# Tuning a nanobody against ribosomal protein bS6

The starting design was a 113-residue nanobody seated against the β-strands of bS6, a protein of the bacterial small ribosomal subunit.

Target sequence: MRYYETIFIVHPNLNEEECKEVVRKFGGLLERYKGALVKVEEWGNQRLAYQVKKSDRGHFVLMGFCADPGLVPEFERDLKLDDRVLKFQTVKVSDHADPNEMIQKQNEGKKQEVSEAPAALPSEVPAEQPAEEVKADVRQE

Starting nanobody: QVQLQESGGGLVQPGGSLRLSCAASGTLARILMIGWYRQAPGKERELVASILSDGFAAYAESVEGRFTISRDNVKNTLYLQMNSLKPEDTAMYYCRDMSRNSWGQGTQVTVSS

Structure prediction before any mutation:
């Protein structure tokens, strides 16, 4: 099997429950077509560079899954036919993937994600250590 | 595993321009969505711009019309062209594969008033 990632953009007019229904539909389709869903991430609303179907915003959903290549065209056909989906894009991330290993790696990453959006960068500790070393980094060149 | 390295930061006057680069050690085509984030002192990181593998871009409202994200597939390099820079754009800038939980060191942009 190969590992793919698909992003699809959901119409911003959908409420939370309606968006969950879309996510559930496409997750179920992947499994019906003998794919293995590895992860689902909702990346929230973003402003689009261009309007898509008269919308300048959309709710971004990422799905990572293992599948044989024949699944992807069928999955994308279903995405194209759903009026709630503004746009989608799929990439092949890996040529070789074991669904069980990918799911296990994702479960280990869930422990990491509980510490959350690693937006919490390195400590905001006032500069006693990093400032002395970091002063050199601030100079470009 | 694709490694991303930011560069091109510096000191610039208000109204000036700067172009950030993000070099990928692997093939950009295997990255579905890559984004530029920034973090100003004392603030949370925010998404500034993102681009899909097909070139479709999205921007934060605060930078729309001033910043342009683009990619060079031959060099496997992502760019952020920043025009009409304001003091409020002063931050550490990071490029990131948005489906991953790792961050680089970033590149500092300082807009002096």
């Amino acid at each position: 099997m190969r590992y793919y990632e698909t992003i699809f953009i959901v119409h911003p007019n959908l409420n939370e429950e309606e968006c969950k229904e879309v996510v559930r539909k496409f997750g179920g389709l992947l499994e019906r077509y003998k794919g293995a869903l590895v992860k689902v991430e909702e990346w929230g609303n973003q402003r689009l560079a261009y309007q898509v179907k008269k919308s300048d915003r959309g709710h971004f959903v990422l799905m990572g899954f293992c599948a044989d290549p024949g699944l992807v065209p069928e999955f994308e056909r279903d995405l194209k036919l759903d009026d709630r989906v503004l746009k989608f894009q799929t990439v092949k991330v890996s040529d070789h993937a074991d669904p069980n290993e990918m799911i296990q790696k994702q479960n280990e990453g869930k422990k990491q994600e509980v510490s959350e959006a690693p937006a919490a960068l390195p400590s905001e500790v006032p500069a006693e250590q990093p400032a002395e070393e970091v002063k050199a980094d601030v100079r470009q060149e | 595993q694709v490694q991303l390295q930011e560069s091109g930061g510096g000191l610039v006057q208000p109204g000036g321009s700067l172009r950030l680069s993000c070099a990928a050690s692997g093939t950009l085509a295997r990255i579905l969505m890559i984004g530029w984030y920034r973090q100003a002192p004392g603030k949370e990181r925010e998404l500034v711009a993102s681009i899909l593998s097909d070139g479709f871009a999205a921007y934060a409202e605060s930078v729309e019309g001033r910043f342009t994200i683009s990619r060079d597939n031959v060099k496997n390099t992502l760019y952020l062209q920043m025009n009409s820079l304001k003091p409020e754009d002063t931050a550490m800038y990071y490029c990131r594969d948005m489906s991953r939980n790792s961050w680089g060191q970033g590149t500092q942009v300082t807009v002096s008033s």

Residues are numbered sequentially along each chain, not by an antibody scheme. All three binding loops met the target: CDR1 lay across target Ile7, Trp43 and Val91, CDR2 made backbone hydrogen bonds with target Arg47 and Ala49, and CDR3 reached target Glu5, Lys39 and Trp43. All structures and binding changes here were computed, not measured in the lab.

## 1. Leu32 to Asp

Binder Leu32, in CDR1, rested against target Glu5, Thr6, Ile7, Gln89 and Val91. With Asp there, the predicted complex appeared less stable than the starting one. The mutant could not be placed reliably, but a carboxylate probably suited neither the hydrophobic patch nor nearby Glu5.

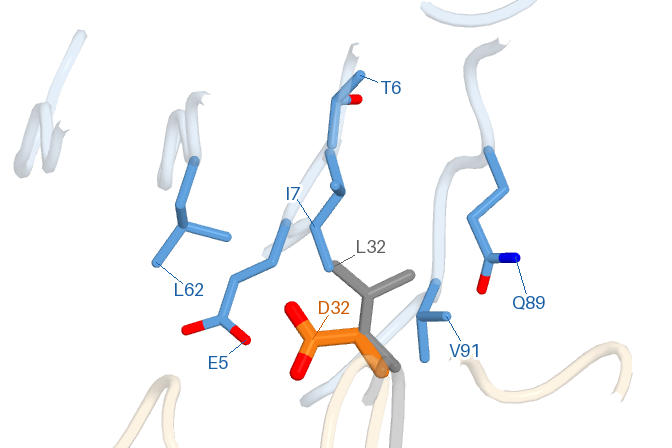
Leu32 to Asp, with the old side chain gray, the new one orange, and target residues including Glu5, Ile7 and Val91 blue. In every panel, a dashed line is a polar contact in that particular model; only those that persist from model to model count as bonds in the text.

## 2. Ser99 to Pro

In CDR3, binder Ser99 hydrogen-bonded to target Glu5 and made a backbone hydrogen bond with target Lys39. The Pro mutant was modelled as an improved binder and became the best design so far.

Proline kept the Lys39 bond and nestled against target Glu5, Trp43 and Leu62. The nanobody shifted, gaining a salt bridge from its Glu61 to target Arg57 and a hydrogen bond from its Asn101 to target Glu113. The compact ring may have added hydrophobic contact while stiffening the loop.

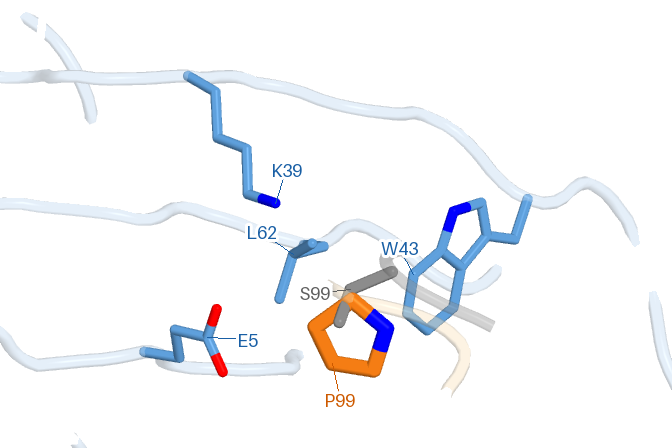
Ser99 to Pro beside target Glu5, Lys39, Trp43 and Leu62.

## 3. Leu52 to Phe

In the Pro99 design, binder Leu52 of CDR2 touched target Ile7. With Phe, the binder was predicted to underperform that design. The ring reached target Ile7, Ile9, Phe60, Lys87 and Gln89, but the pose moved, suggesting that the extra bulk compromised the overall fit.

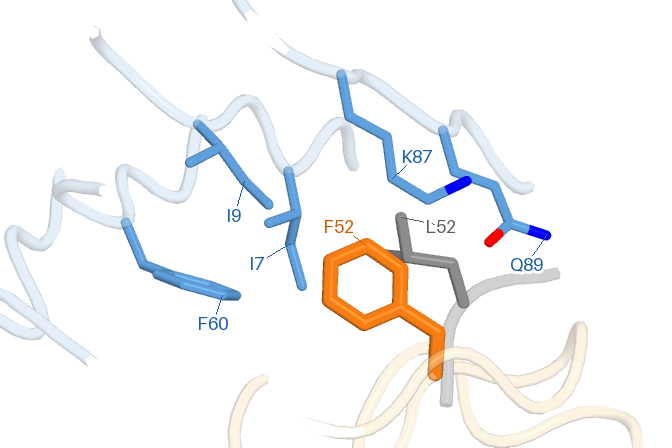
Leu52 to Phe among target Ile7, Ile9, Phe60, Lys87 and Gln89.

## 4. Pro99 to Tyr

Binder Pro99 contacted target Glu5, Lys39, Trp43 and Leu62. In the Tyr mutant, computed binding was far weaker than in the best design so far. No dependable pose emerged; the large aromatic ring may not have fitted where proline had.

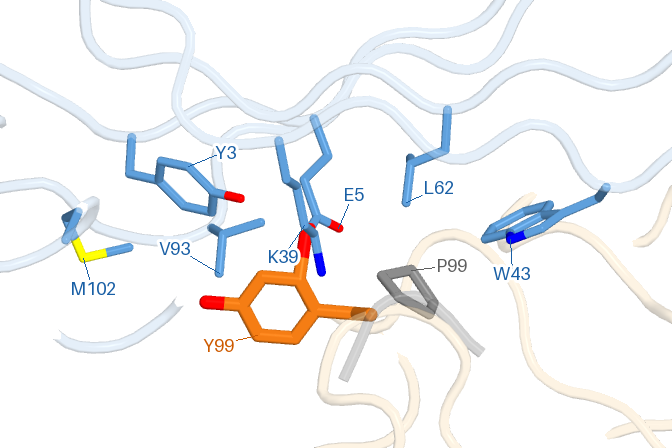
Pro99 to Tyr near target Glu5, Lys39, Trp43 and Leu62.

## 5. Leu52 to His

This swap put histidine where binder Leu52 met target Ile7. The prediction was a large reduction in binding. Histidine only grazed target Ile7, Phe60 and Gln89. In the shifted pose, binder Arg96 gained a salt bridge to target Glu41, but binder Leu32 and Tyr59 left target Thr6 and Ala49, respectively. Together with the Phe result, this suggested that an aliphatic side chain fitted better than a flat ring, especially a polar one.

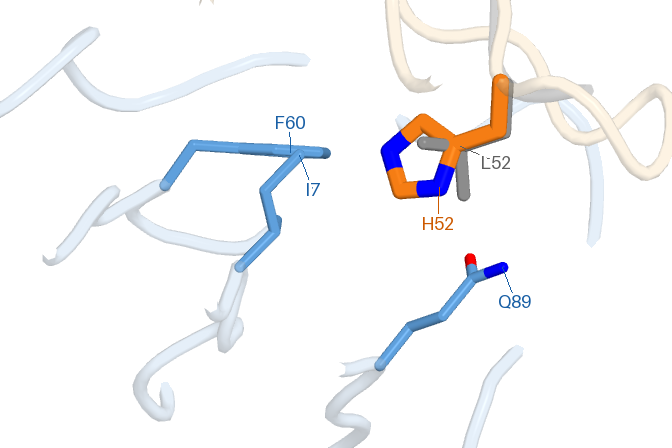
Leu52 to His near target Ile7, Phe60 and Gln89, with the old binder overlaid on the new pose.

## 6. Met98 to Ile

Binder Met98, in CDR3, leaned on target Trp43. The computed effect of Ile was unfavorable for binding. Isoleucine still touched Trp43, but binder Asn101 lost its hydrogen bond to target Glu113. Branching close to the backbone may have disturbed the loop.

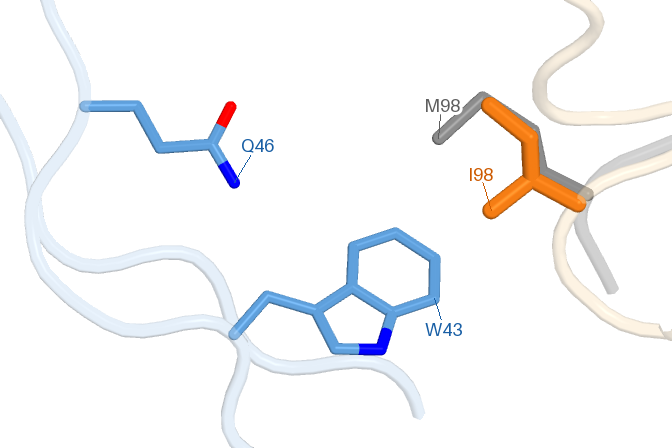
Met98 to Ile beside target Trp43 and Gln46.

## 7. Pro99 to Ile

Isoleucine replaced the binder proline lying against target Glu5, Trp43 and Leu62. The modelled complex appeared less stable than that of the best design so far.

Ile99 retained Trp43 and Leu62 but lost Glu5 and the backbone bond to target Lys39. The nanobody moved, breaking links from its Ser50, Tyr59 and Glu61 to target Gln46, Arg47 and Arg57, respectively. Hydrophobicity alone apparently could not substitute for proline's shape.

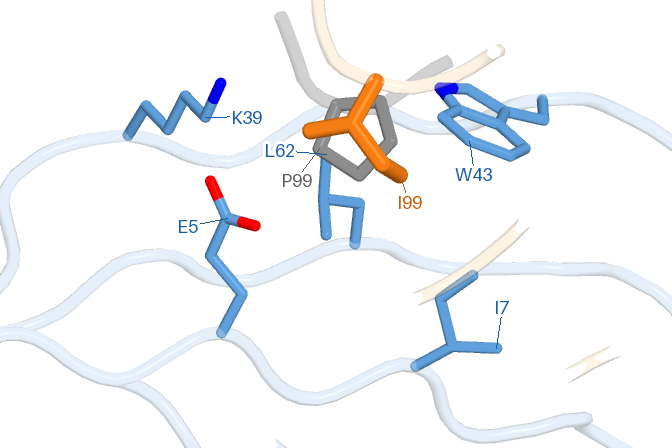
Pro99 to Ile among target Glu5, Lys39, Trp43 and Leu62.

## 8. Phe56 to Asn

Binder Phe56, in CDR2, sat among target Ile9, Leu48, Tyr50, Val52 and Lys87. The Asn mutant behaved in the prediction as a severely compromised binder. Only the Lys87 contact survived, and the altered pose lost the Glu61 and Asn101 links that the binder had gained with Pro99. A small polar amide probably left this hydrophobic pocket unfilled.

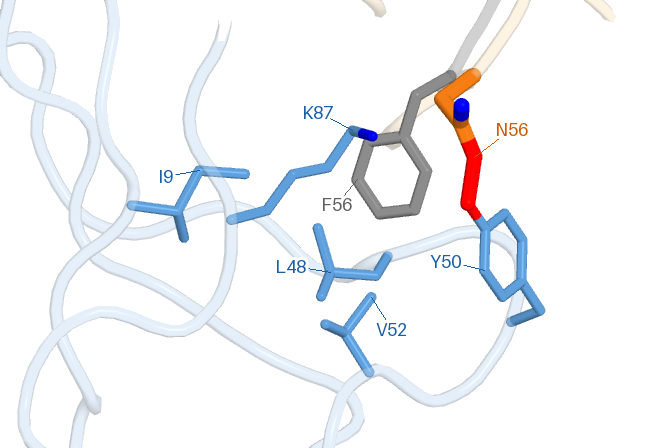
Phe56 to Asn among target Ile9, Leu48, Tyr50, Val52 and Lys87.

## 9. Asp54 to Gln

Binder Asp54, in CDR2, formed a salt bridge with target Lys87 and touched target Gln89. With Gln, the binder was predicted to underperform the best design so far.

Glutamine touched Gln89 and made a backbone hydrogen bond to it, but the salt bridge was gone, a likely cost of removing the charge. The pose also shifted, separating binder Ser50 from target Gln46 and binder Tyr59 from target Arg47 and Ala49, and bringing binder Arg30 near the like-charged target Lys92.

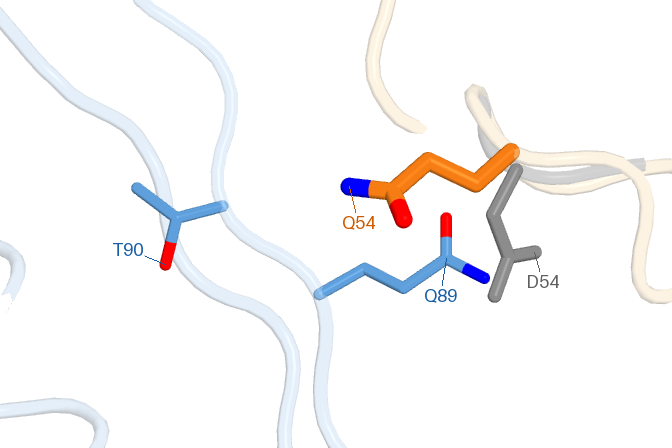
Asp54 to Gln near target Gln89 and Thr90, with the old binder overlaid on the new pose.

## 10. Pro99 to Leu

Leucine took the place of binder Pro99 beside target Glu5, Trp43 and Leu62. Predicted binding was much weaker than in the best design so far. The pose was too uncertain to interpret, so contacts could not explain why leucine fared worse than isoleucine.

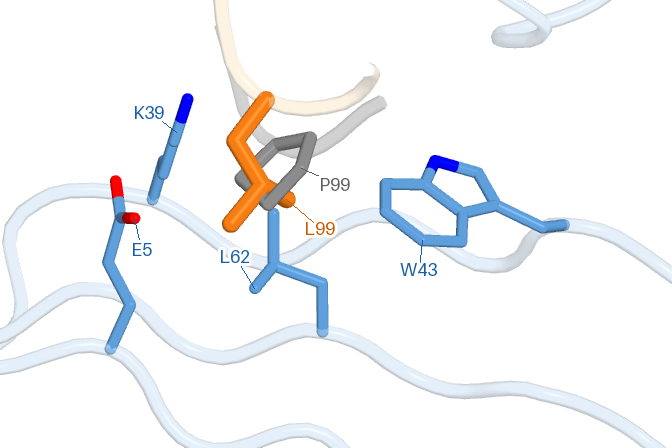
Pro99 to Leu beside target Glu5, Lys39, Trp43 and Leu62.

## 11. Asp54 to Trp

This swap replaced binder Asp54, the partner of target Lys87 and Gln89, with a large aromatic residue. The prediction was reduced binding. Tryptophan lay against target Gln89 and Val91, while the repositioned binder lost contacts from its Leu32 to target Thr6 and its Ser53 to Gln89. As with Gln, the new contacts seemingly did not repay the lost salt bridge.

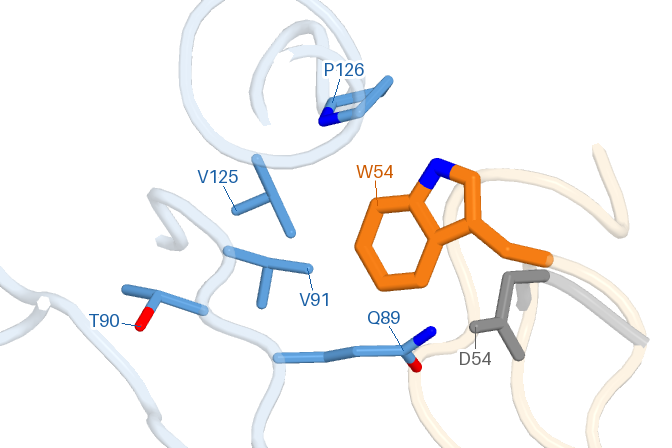
Asp54 to Trp near target Gln89, Thr90 and Val91, with the old binder overlaid on the new pose.

## 12. Pro99 to Arg

Arginine brought a positive charge to where binder Pro99 met target Glu5, Lys39, Trp43 and Leu62. The computed effect was strongly unfavorable for binding. Arg99 kept only Glu5, forming a salt bridge with it, while binder Arg100 lost its own bridge to that residue. The swap appeared to trade one ion pair for another while sacrificing proline's packing.

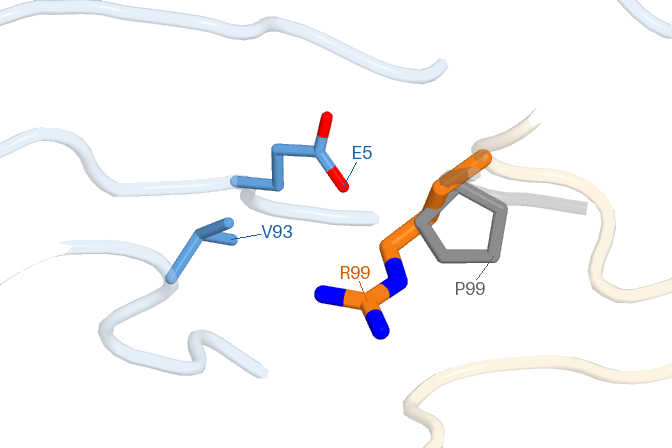
Pro99 to Arg near target Glu5 and Val93, with the old binder overlaid on the new pose.

## 13. Phe56 to Arg

Binder Phe56 occupied the pocket formed by target Ile9, Leu48, Tyr50, Val52 and Lys87. Carrying Arg instead, the predicted complex appeared far less stable than that of the best design so far. No trustworthy pose resulted; a positive charge was probably poorly tolerated among hydrophobic residues and beside a lysine.

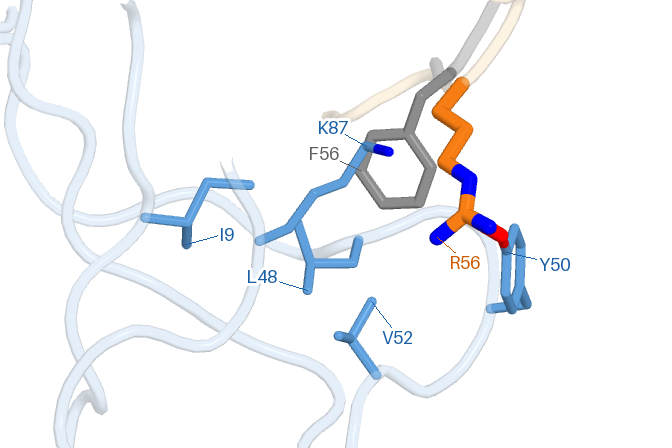
Phe56 to Arg among target Ile9, Leu48, Tyr50, Val52 and Lys87.

## 14. Met98 to Leu

Leucine replaced binder Met98 against target Trp43. The mutant was modelled as about equivalent to the best design so far, and Met was retained. Leucine preserved the Trp43 contact, although the pose shifted and binder Ser50 lost its bond to target Gln46. Branching farther from the backbone than isoleucine, it may have mimicked methionine better.

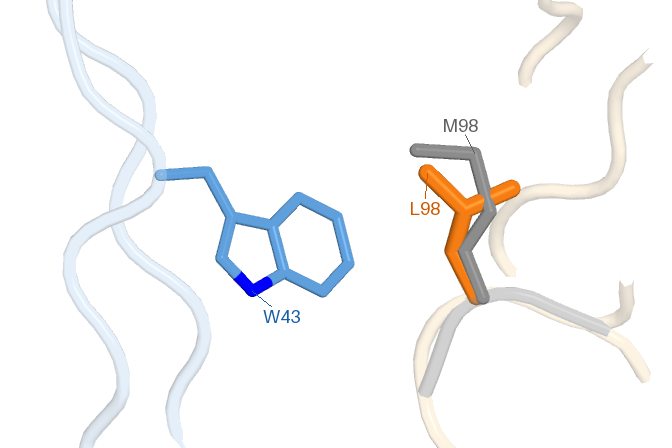
Met98 to Leu beside target Trp43, with the old binder overlaid on the new pose.

## 15. Ser53 to Ile

Binder Ser53, in CDR2, hydrogen-bonded to target Gln89. With Ile, the binder was predicted to outperform the best design so far by a wide margin, and the swap was carried forward alongside Pro99.

Isoleucine exchanged the hydrogen bond for contact with target Val91. Elsewhere, binder Trp103 met target Leu121, and binder Tyr59 left target Ala49. The gain plausibly came from covering more of the hydrophobic patch already touched by binder Leu32.

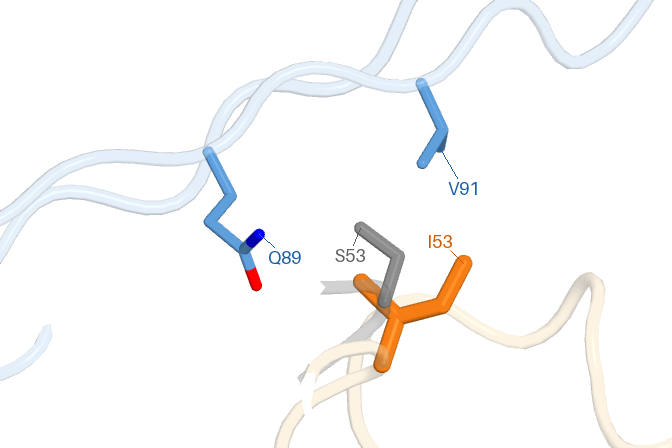
Ser53 to Ile beside target Gln89 and Val91.

## 16. Phe56 to Gly

In the design carrying Ile53 and Pro99, this swap removed the binder ring that touched target Ile9, Leu48, Tyr50, Val52 and Lys87. Computed binding was weaker than in that design. Glycine merely brushed Tyr50, and the shifted pose separated binder Leu52 from Lys87 and binder Trp103 from target Leu121. The emptied pocket was the likely cause.

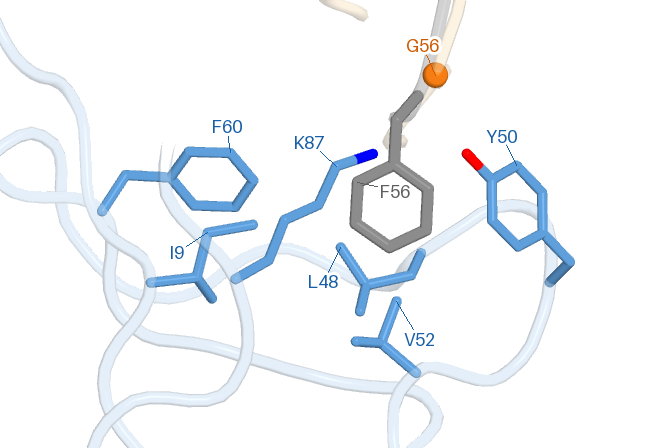
Phe56 to Gly among target Ile9, Leu48, Tyr50, Val52 and Lys87.

## What bS6 wants from a binder

The best design overall combined Ser53 to Ile with Ser99 to Pro. It had a confidently modelled interface and was predicted to bind far better than the start.

Final nanobody: QVQLQESGGGLVQPGGSLRLSCAASGTLARILMIGWYRQAPGKERELVASILIDGFAAYAESVEGRFTISRDNVKNTLYLQMNSLKPEDTAMYYCRDMPRNSWGQGTQVTVSS

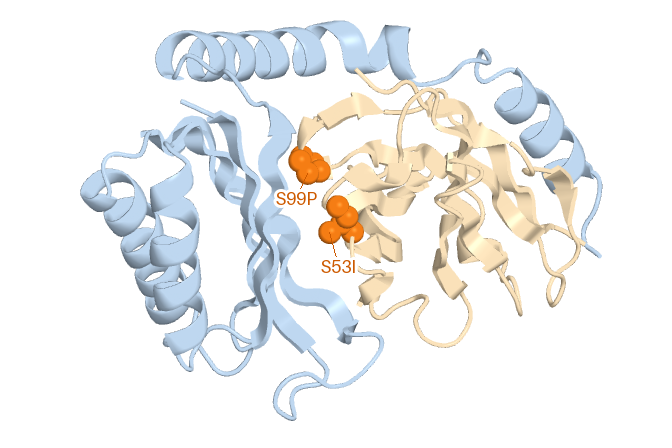
The final complex, with the target pale blue, the binder pale orange and the changed side chains as orange spheres.

The predictions favored well-fitted hydrophobic side chains over the target's strands: binder Leu32 and Ile53 around target Val91, binder Leu52 on target Ile7, and binder Phe56 in the pocket beside target Leu48 and Tyr50. In CDR3, they favored Met or Leu at 98 and Pro at 99, both against target Trp43. Polar contacts complemented this packing, notably acidic binder Asp54 opposite target Lys87 and the CDR2 backbone bonds to target Arg47 and Ala49.

On the binder, the predictions argued against Asp at 32, aromatic rings at 52, loss of the charge at 54, polar or tiny residues at 56, Ile at 98 and larger side chains at 99. Touching more of the target was not enough: they favored swaps that added packing while preserving the existing salt bridges and backbone bonds.